# Tuning a nanobody against an archaeal DUF504 protein

The starting design was a 126-residue nanobody set against the strands and neighbouring loops of a DUF504 domain-containing protein from a Thermoplasmata archaeon. All structures here were modeled, so every effect on binding is a prediction, not a measurement.

Target sequence: MKIKELINKLKWHPGYDFDRVRIWYISRGKQGNIDYIDGNDIKSIGEIFIETSKASIPYHRILRIEYNGKTIFERQEK

Starting nanobody: QVQLQESGGGLVMTGGSLRLSCAVSGRTSNILVTAWFRQAPGKEREFVSGMIVSFGRTYSADSVKDRFTISRDKTKNTVYLQMNSLKPEDTAVYYCAAVRPRRGISVLDPSSYDYWGQGTQVTVSS

In silico complex, binder last:
Amino acid sequence: MKIKELINKLKWHPGYDFDRVRIWYISRGKQGNIDYIDGNDIKSIGEIFIETSKASIPYHRILRIEYNGKTIFERQEK
Amino acid sequence: QVQLQESGGGLVMTGGSLRLSCAVSGRTSNILVTAWFRQAPGKEREFVSGMIVSFGRTYSADSVKDRFTISRDKTKNTVYLQMNSLKPEDTAVYYCAAVRPRRGISVLDPSSYDYWGQGTQVTVSS
């Protein structure tokens, strides 16, 4: 499942509470900086990025998605 | 609780190579970043190379990026530092470090790291 499809499922599927989602990403502007946003910080889910209150995060910078503190997606190395 | 143990240090001639190992044990499933730092006598601990373990993206200090390579063996929970073309200025105690998931991580910053090994001495003679 693509990251966009997973995030949309977590947001719109009635079996999920989007406020329990946490997305870990490599933040732009500083080499090696890692941070997270929670579902309530996401303003929109675009084709190549999500818009948040703090930044636009391209899907390729997303490392891990958690739901209720459990990892449900983790980007794998080749 | 995570434990880190370095090995592979020693004495080597200028131009030689060494491979350091960092065995990671304990609650390893929650480690986000593993990195190597080094400290020479009288100097501050400095970043050498780091890896976002699941993603495989690596970062290296400019002084070593052409000579040192960080890698990982997922099956052994072991992180390696391959050091080639060693110079006397590489002489230091090398530390393995790891970060659990938290807000505001900087791979290059030693203050971001929660777990540290005891260190392994690398000495490069001329």

Numbering runs sequentially along each chain, without an antibody scheme. In the binder's CDR3, I105 and V107 made backbone hydrogen bonds with target I34 and G32, while R103 formed a salt bridge with target D35. In CDR2, I52 and F55 covered target I26 and L63, and S54 hydrogen-bonded to target E74, R75 and E77. CDR1 rested L32 against target I34.

Each design below was made from the best so far, the incumbent, and compared with it.

## 1. L32->A + R57->L

This pair was predicted to diminish binding. Binder L32 had leaned on target I34, and R57 in CDR2 had grazed target I26. The mutant could not be placed reliably, so neither mutation could be singled out.

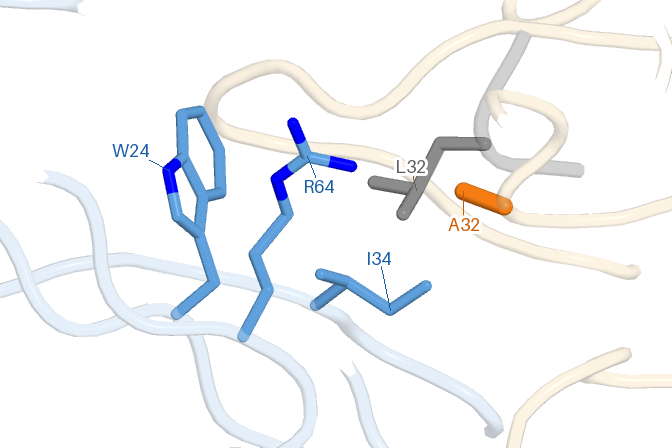
L32->A near target W24, I34 and R64, with the old side chain gray, the new one orange and target residues blue. Each close-up shows one of several predicted models, with close polar atoms joined by dashes; the description keeps to bonds found in a majority of the models.

## 2. S29->Y + V107->Y

Computed binding went down, and the pose was again uncertain. Binder S29 in CDR1 had skimmed target R64, while V107 had lain against target G32, backbone bonded to backbone. Either bulky tyrosine may have crowded the interface.

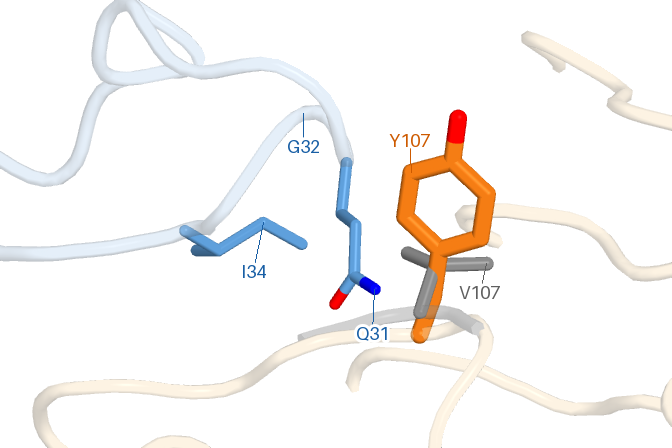
V107->Y with target Q31, G32 and I34.

## 3. P101->L + S106->N

These CDR3 mutations were predicted to boost binding. Binder L101 kept proline's contact with target W24 and also reached target R64, plausibly because leucine extends farther. N106 gave up serine's hydrogen bond to target N33. Elsewhere, binder R72 gained a salt bridge with target E77, while I52 left target I34 and L63. The credit could not be divided, and both mutations entered the incumbent.

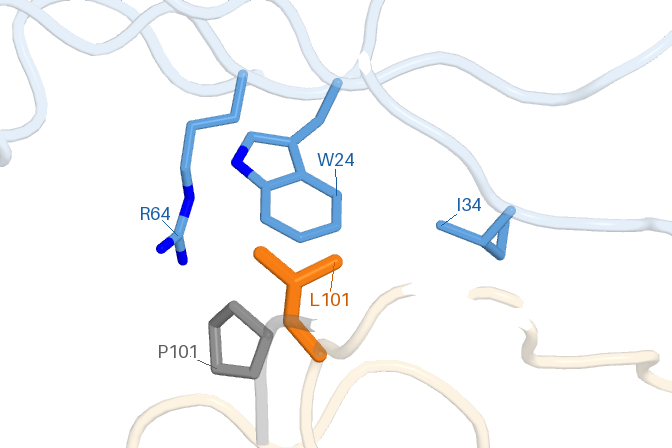
P101->L beside target W24, I34 and R64.

## 4. I52->L + Y59->I

This CDR2 variant was expected to be a weaker binder. Binder L52 added target L63 to its contact with I26, but I59 only brushed the target loop where tyrosine had covered K30 and G32. Losing the broad ring may have outweighed the gain.

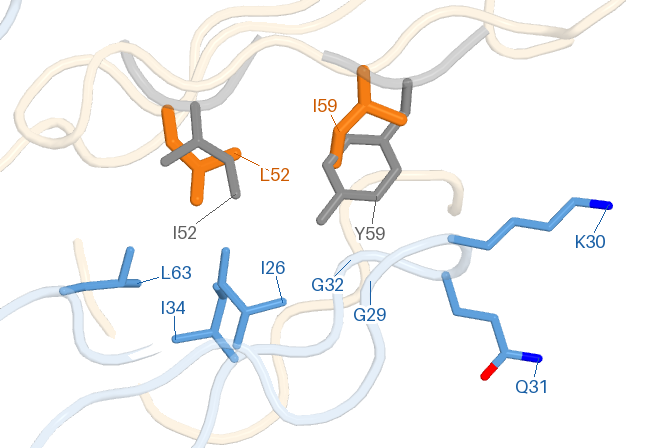
I52->L and Y59->I with target I26, G29 to G32, I34 and L63.

## 5. F55->M + N106->D

The design was predicted to bind more weakly. Binder M55 retained target I26, L63 and R75 but lost phenylalanine's reach to H60 and R61. D106 settled against target Q31, bringing a negative charge to that loop. Either change could have been responsible.

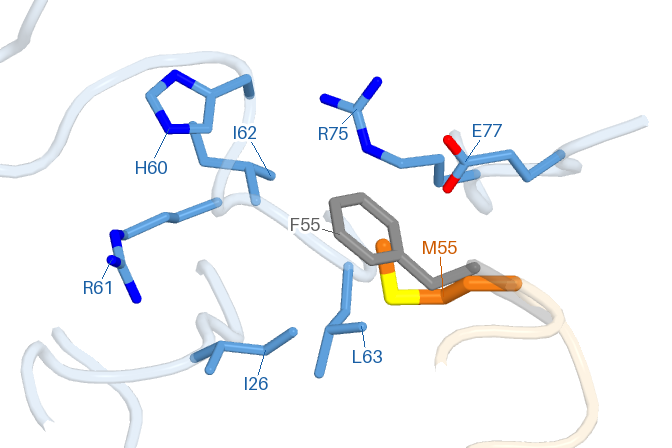
F55->M among target I26, H60 to L63, R75 and E77.

## 6. Y59->L

With this mutation alone, computed binding went down. Binder Y59 had lain over target K30 and G32, whereas leucine hardly reached the loop, and binder F55 also lost target H60. Glycine leaves its backbone exposed, which probably suits a flat ring better than a branched side chain.

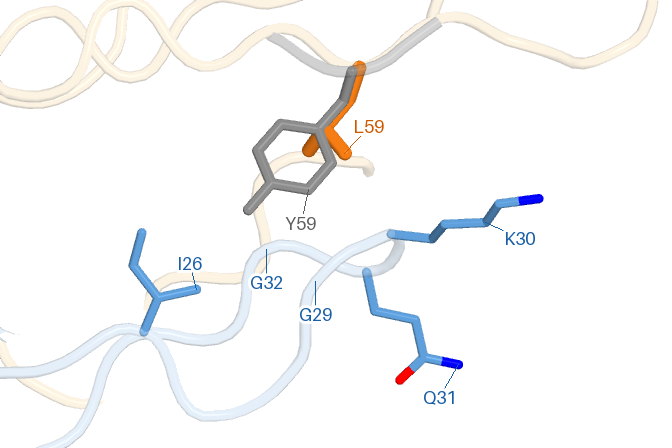
Y59->L near target I26 and G29 to G32.

## 7. N30->A + R102->Q

A weaker binder was expected from this pair. Alanine removed the hydrogen bond from binder N30 in CDR1 to target R64. In CDR3, Q102 stayed as marginal to target W24 and I34 as arginine had been. The lost bond was the more visible cost, though it was not tested alone.

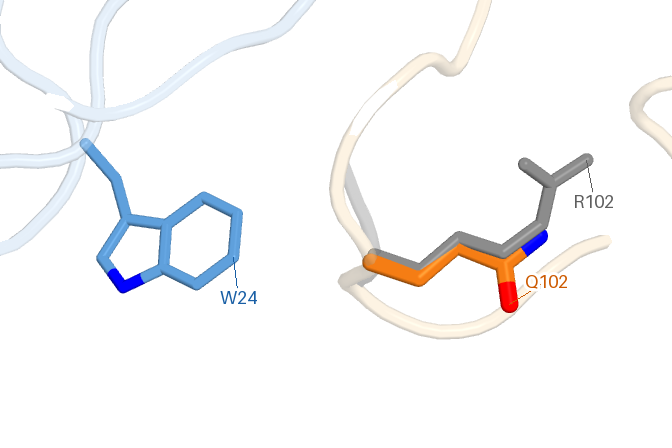
R102->Q beside target W24.

## 8. S54->K

Computed binding was essentially unchanged. The binder's new lysine formed a salt bridge with target E74, but serine's backbone hydrogen bond with target E77 disappeared. One polar interaction seemingly paid for the other, and the incumbent kept serine.

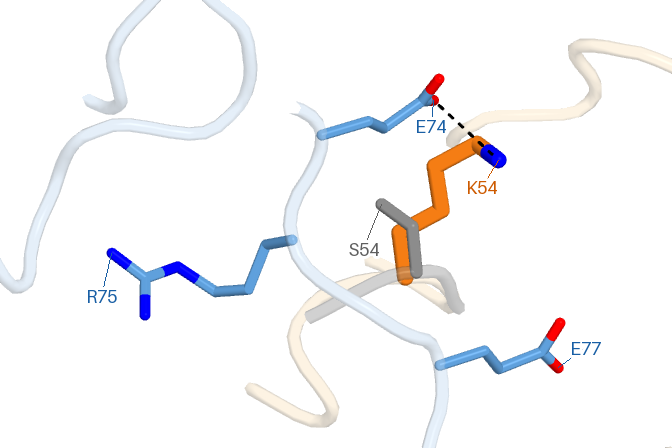
S54->K with target E74, R75 and E77.

## 9. R103->P

Proline here was predicted to diminish binding. It still touched target W24 and Y36, but could not reproduce arginine's salt bridge with target D35 or hydrogen bond to Y36. Those losses apparently outweighed both the removal of a like charge near target K54 and a new hydrogen bond from binder N106 to target N33.

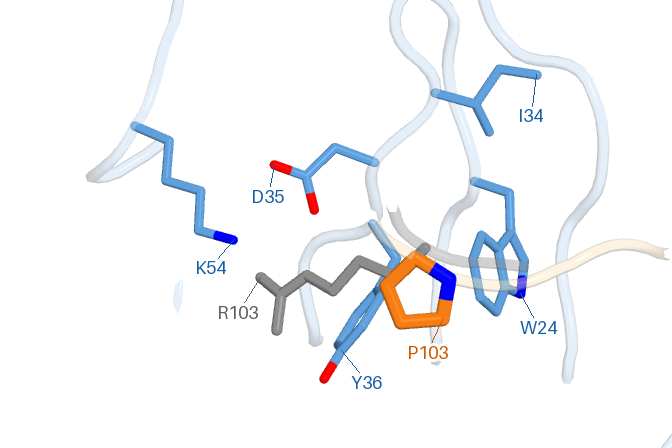
R103->P among target W24, I34, D35, Y36 and K54.

## 10. R102->T

This design was predicted to bind far more tightly and became the incumbent. Like arginine, binder T102 scarcely met target W24, so its own contacts did not explain the gain. Elsewhere, binder I52 regained target I34 and L63, and S54 hydrogen-bonded to target E74, although F55 and L101 lost some packing. A short, branched residue may have changed how CDR3 sat and let the whole nanobody resettle.

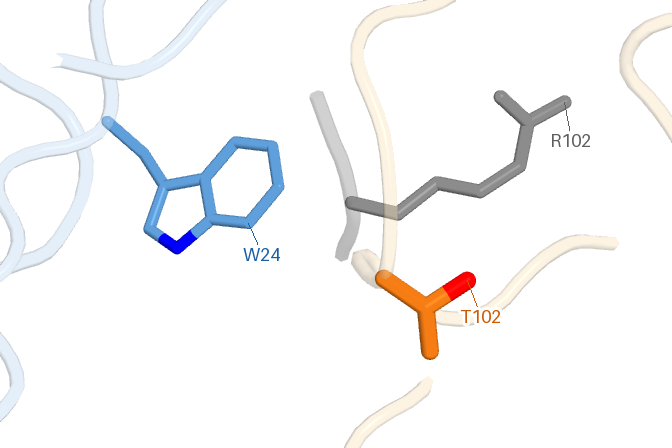
R102->T near target W24, with the old binder superimposed on the new pose.

## 11. L32->A + G104->P

Computed binding went up, and both mutations were carried forward. Binder L32 had by then been only loosely touching target L63, R64 and E74, so alanine probably gave up little. In CDR3, P104 pressed against target D35 and Y36, which glycine had merely skirted. Proline may also have stiffened the loop, but its share of the gain was not isolated.

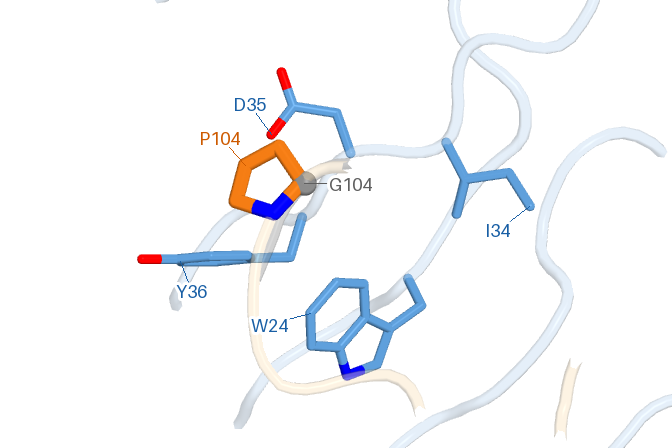
G104->P beside target W24, I34, D35 and Y36.

## 12. F55->V

Valine was predicted to leave binding about the same. Binder V55 lost target I26 but held L63 and R75, suggesting that the aromatic ring was dispensable in this pose. The incumbent retained phenylalanine.

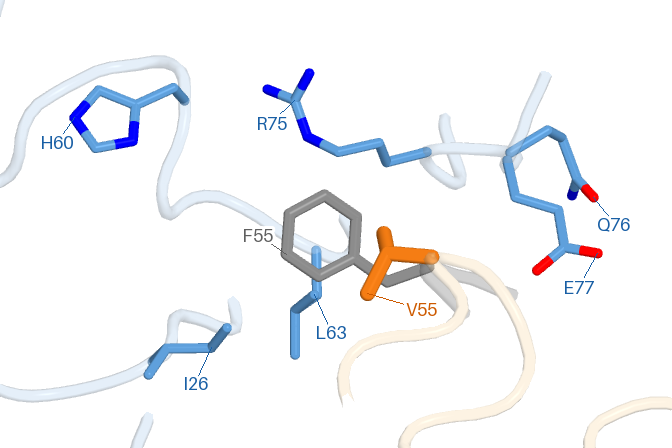
F55->V with target I26, H60, L63 and R75 to E77.

## 13. L108->V

No clear change in binding was predicted, so leucine stayed. Binder V108 in CDR3 sat more firmly against target Q31. Meanwhile, CDR2 gained packing with target H60, R75 and E77, but its S54 lost hydrogen bonds to the backbone of the latter two. The gains and losses appeared to cancel.

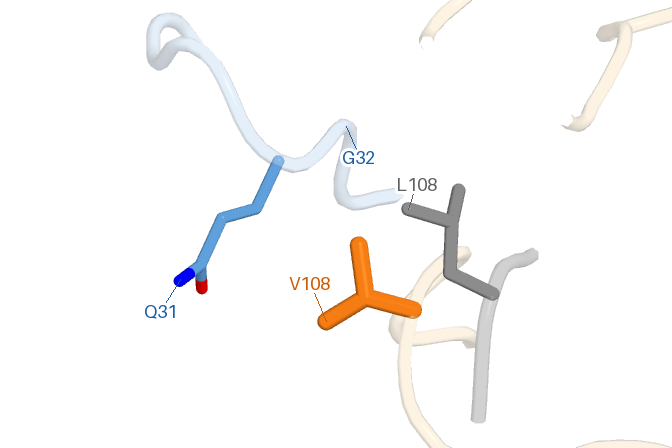
L108->V beside target Q31 and G32.

## 14. V33->Y

This CDR1 mutation was expected to make a much weaker binder. Valine had grazed target I34, and tyrosine added only glancing contacts with Q31 and G32. Binder I52 lost target I34, R57 lost target I26, and S54 lost packing with target E74. The large ring may have displaced CDR2, at a cost that a new salt bridge from binder D62 to target K30 did not repay.

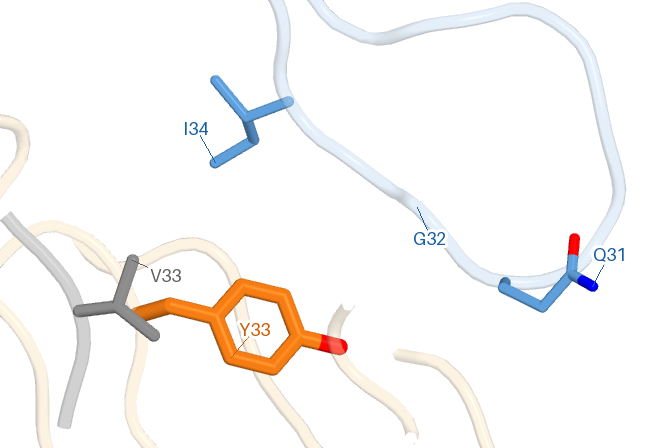
V33->Y near target Q31, G32 and I34.

## 15. A32->F

Phenylalanine was predicted to boost binding, making this the incumbent. Binder A32 had only brushed target R64, whereas F32 lay against target I34 and L63. Binder L101 regained target R64, while I52 and F55 left target I26. The ring likely filled hydrophobic space that alanine had left open and leucine had occupied inconsistently.

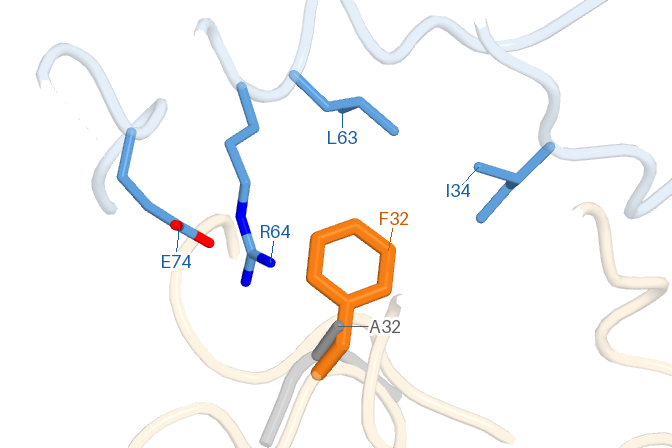
A32->F among target I34, L63, R64 and E74.

## 16. Y59->I + P104->Y

Computed binding went down sharply, and no dependable pose emerged. Binder Y59 had covered target Q31 and G32, and P104 had fitted against target D35 and Y36. Earlier replacements of Y59 made it a suspect, but losing the compact proline could also have mattered.

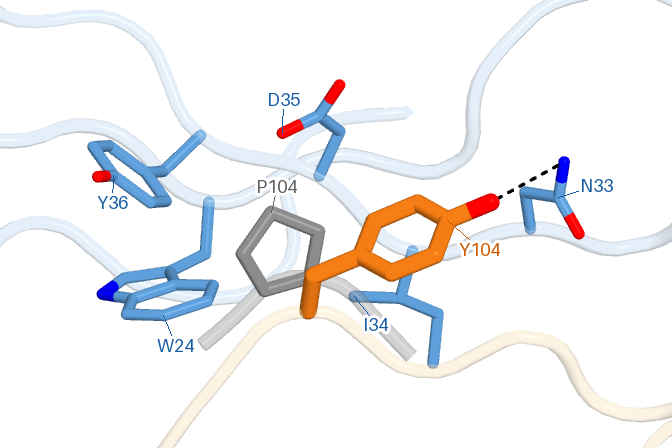
P104->Y with target W24 and N33 to Y36.

## The resulting nanobody

Design 15 was the best overall, with a confidently modeled interface and far stronger predicted binding than the start. Its net mutations were L32->F + P101->L + R102->T + G104->P + S106->N.

Final sequence: QVQLQESGGGLVMTGGSLRLSCAVSGRTSNIFVTAWFRQAPGKEREFVSGMIVSFGRTYSADSVKDRFTISRDKTKNTVYLQMNSLKPEDTAVYYCAAVRLTRPINVLDPSSYDYWGQGTQVTVSS

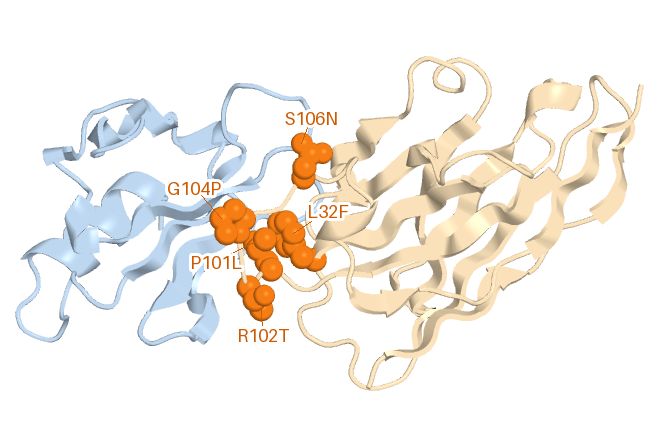
The final complex, with the target pale blue, the binder pale orange and side chains that differ from the start as orange spheres.

## What this target wants

The predictions favored backbone pairing of binder I105 and V107 with target I34 and G32, surrounded by hydrophobic packing. Binder F32 and I52 covered target I34 and L63, L101 spanned target W24, I34 and R64, and compact P104 met target D35 and Y36. They also favored an aromatic at binder 59 over the target's G32 loop, and threonine over arginine at 102. Binder 55 accepted phenylalanine or valine against target L63 and R75.

Polar residues completed the modeled interface. Binder N106 hydrogen-bonded to target Q31 and N33, S54 engaged target E74, R75 and E77, and the framework's K74 formed a salt bridge with target E77.

The predictions disfavored tyrosine at binder 33, leucine at 59 and proline at 103, although R103 was not among the final contacts. Removing binder N30 or placing tyrosine at 29, 104 or 107 also deserves caution, but each was tried only alongside another mutation.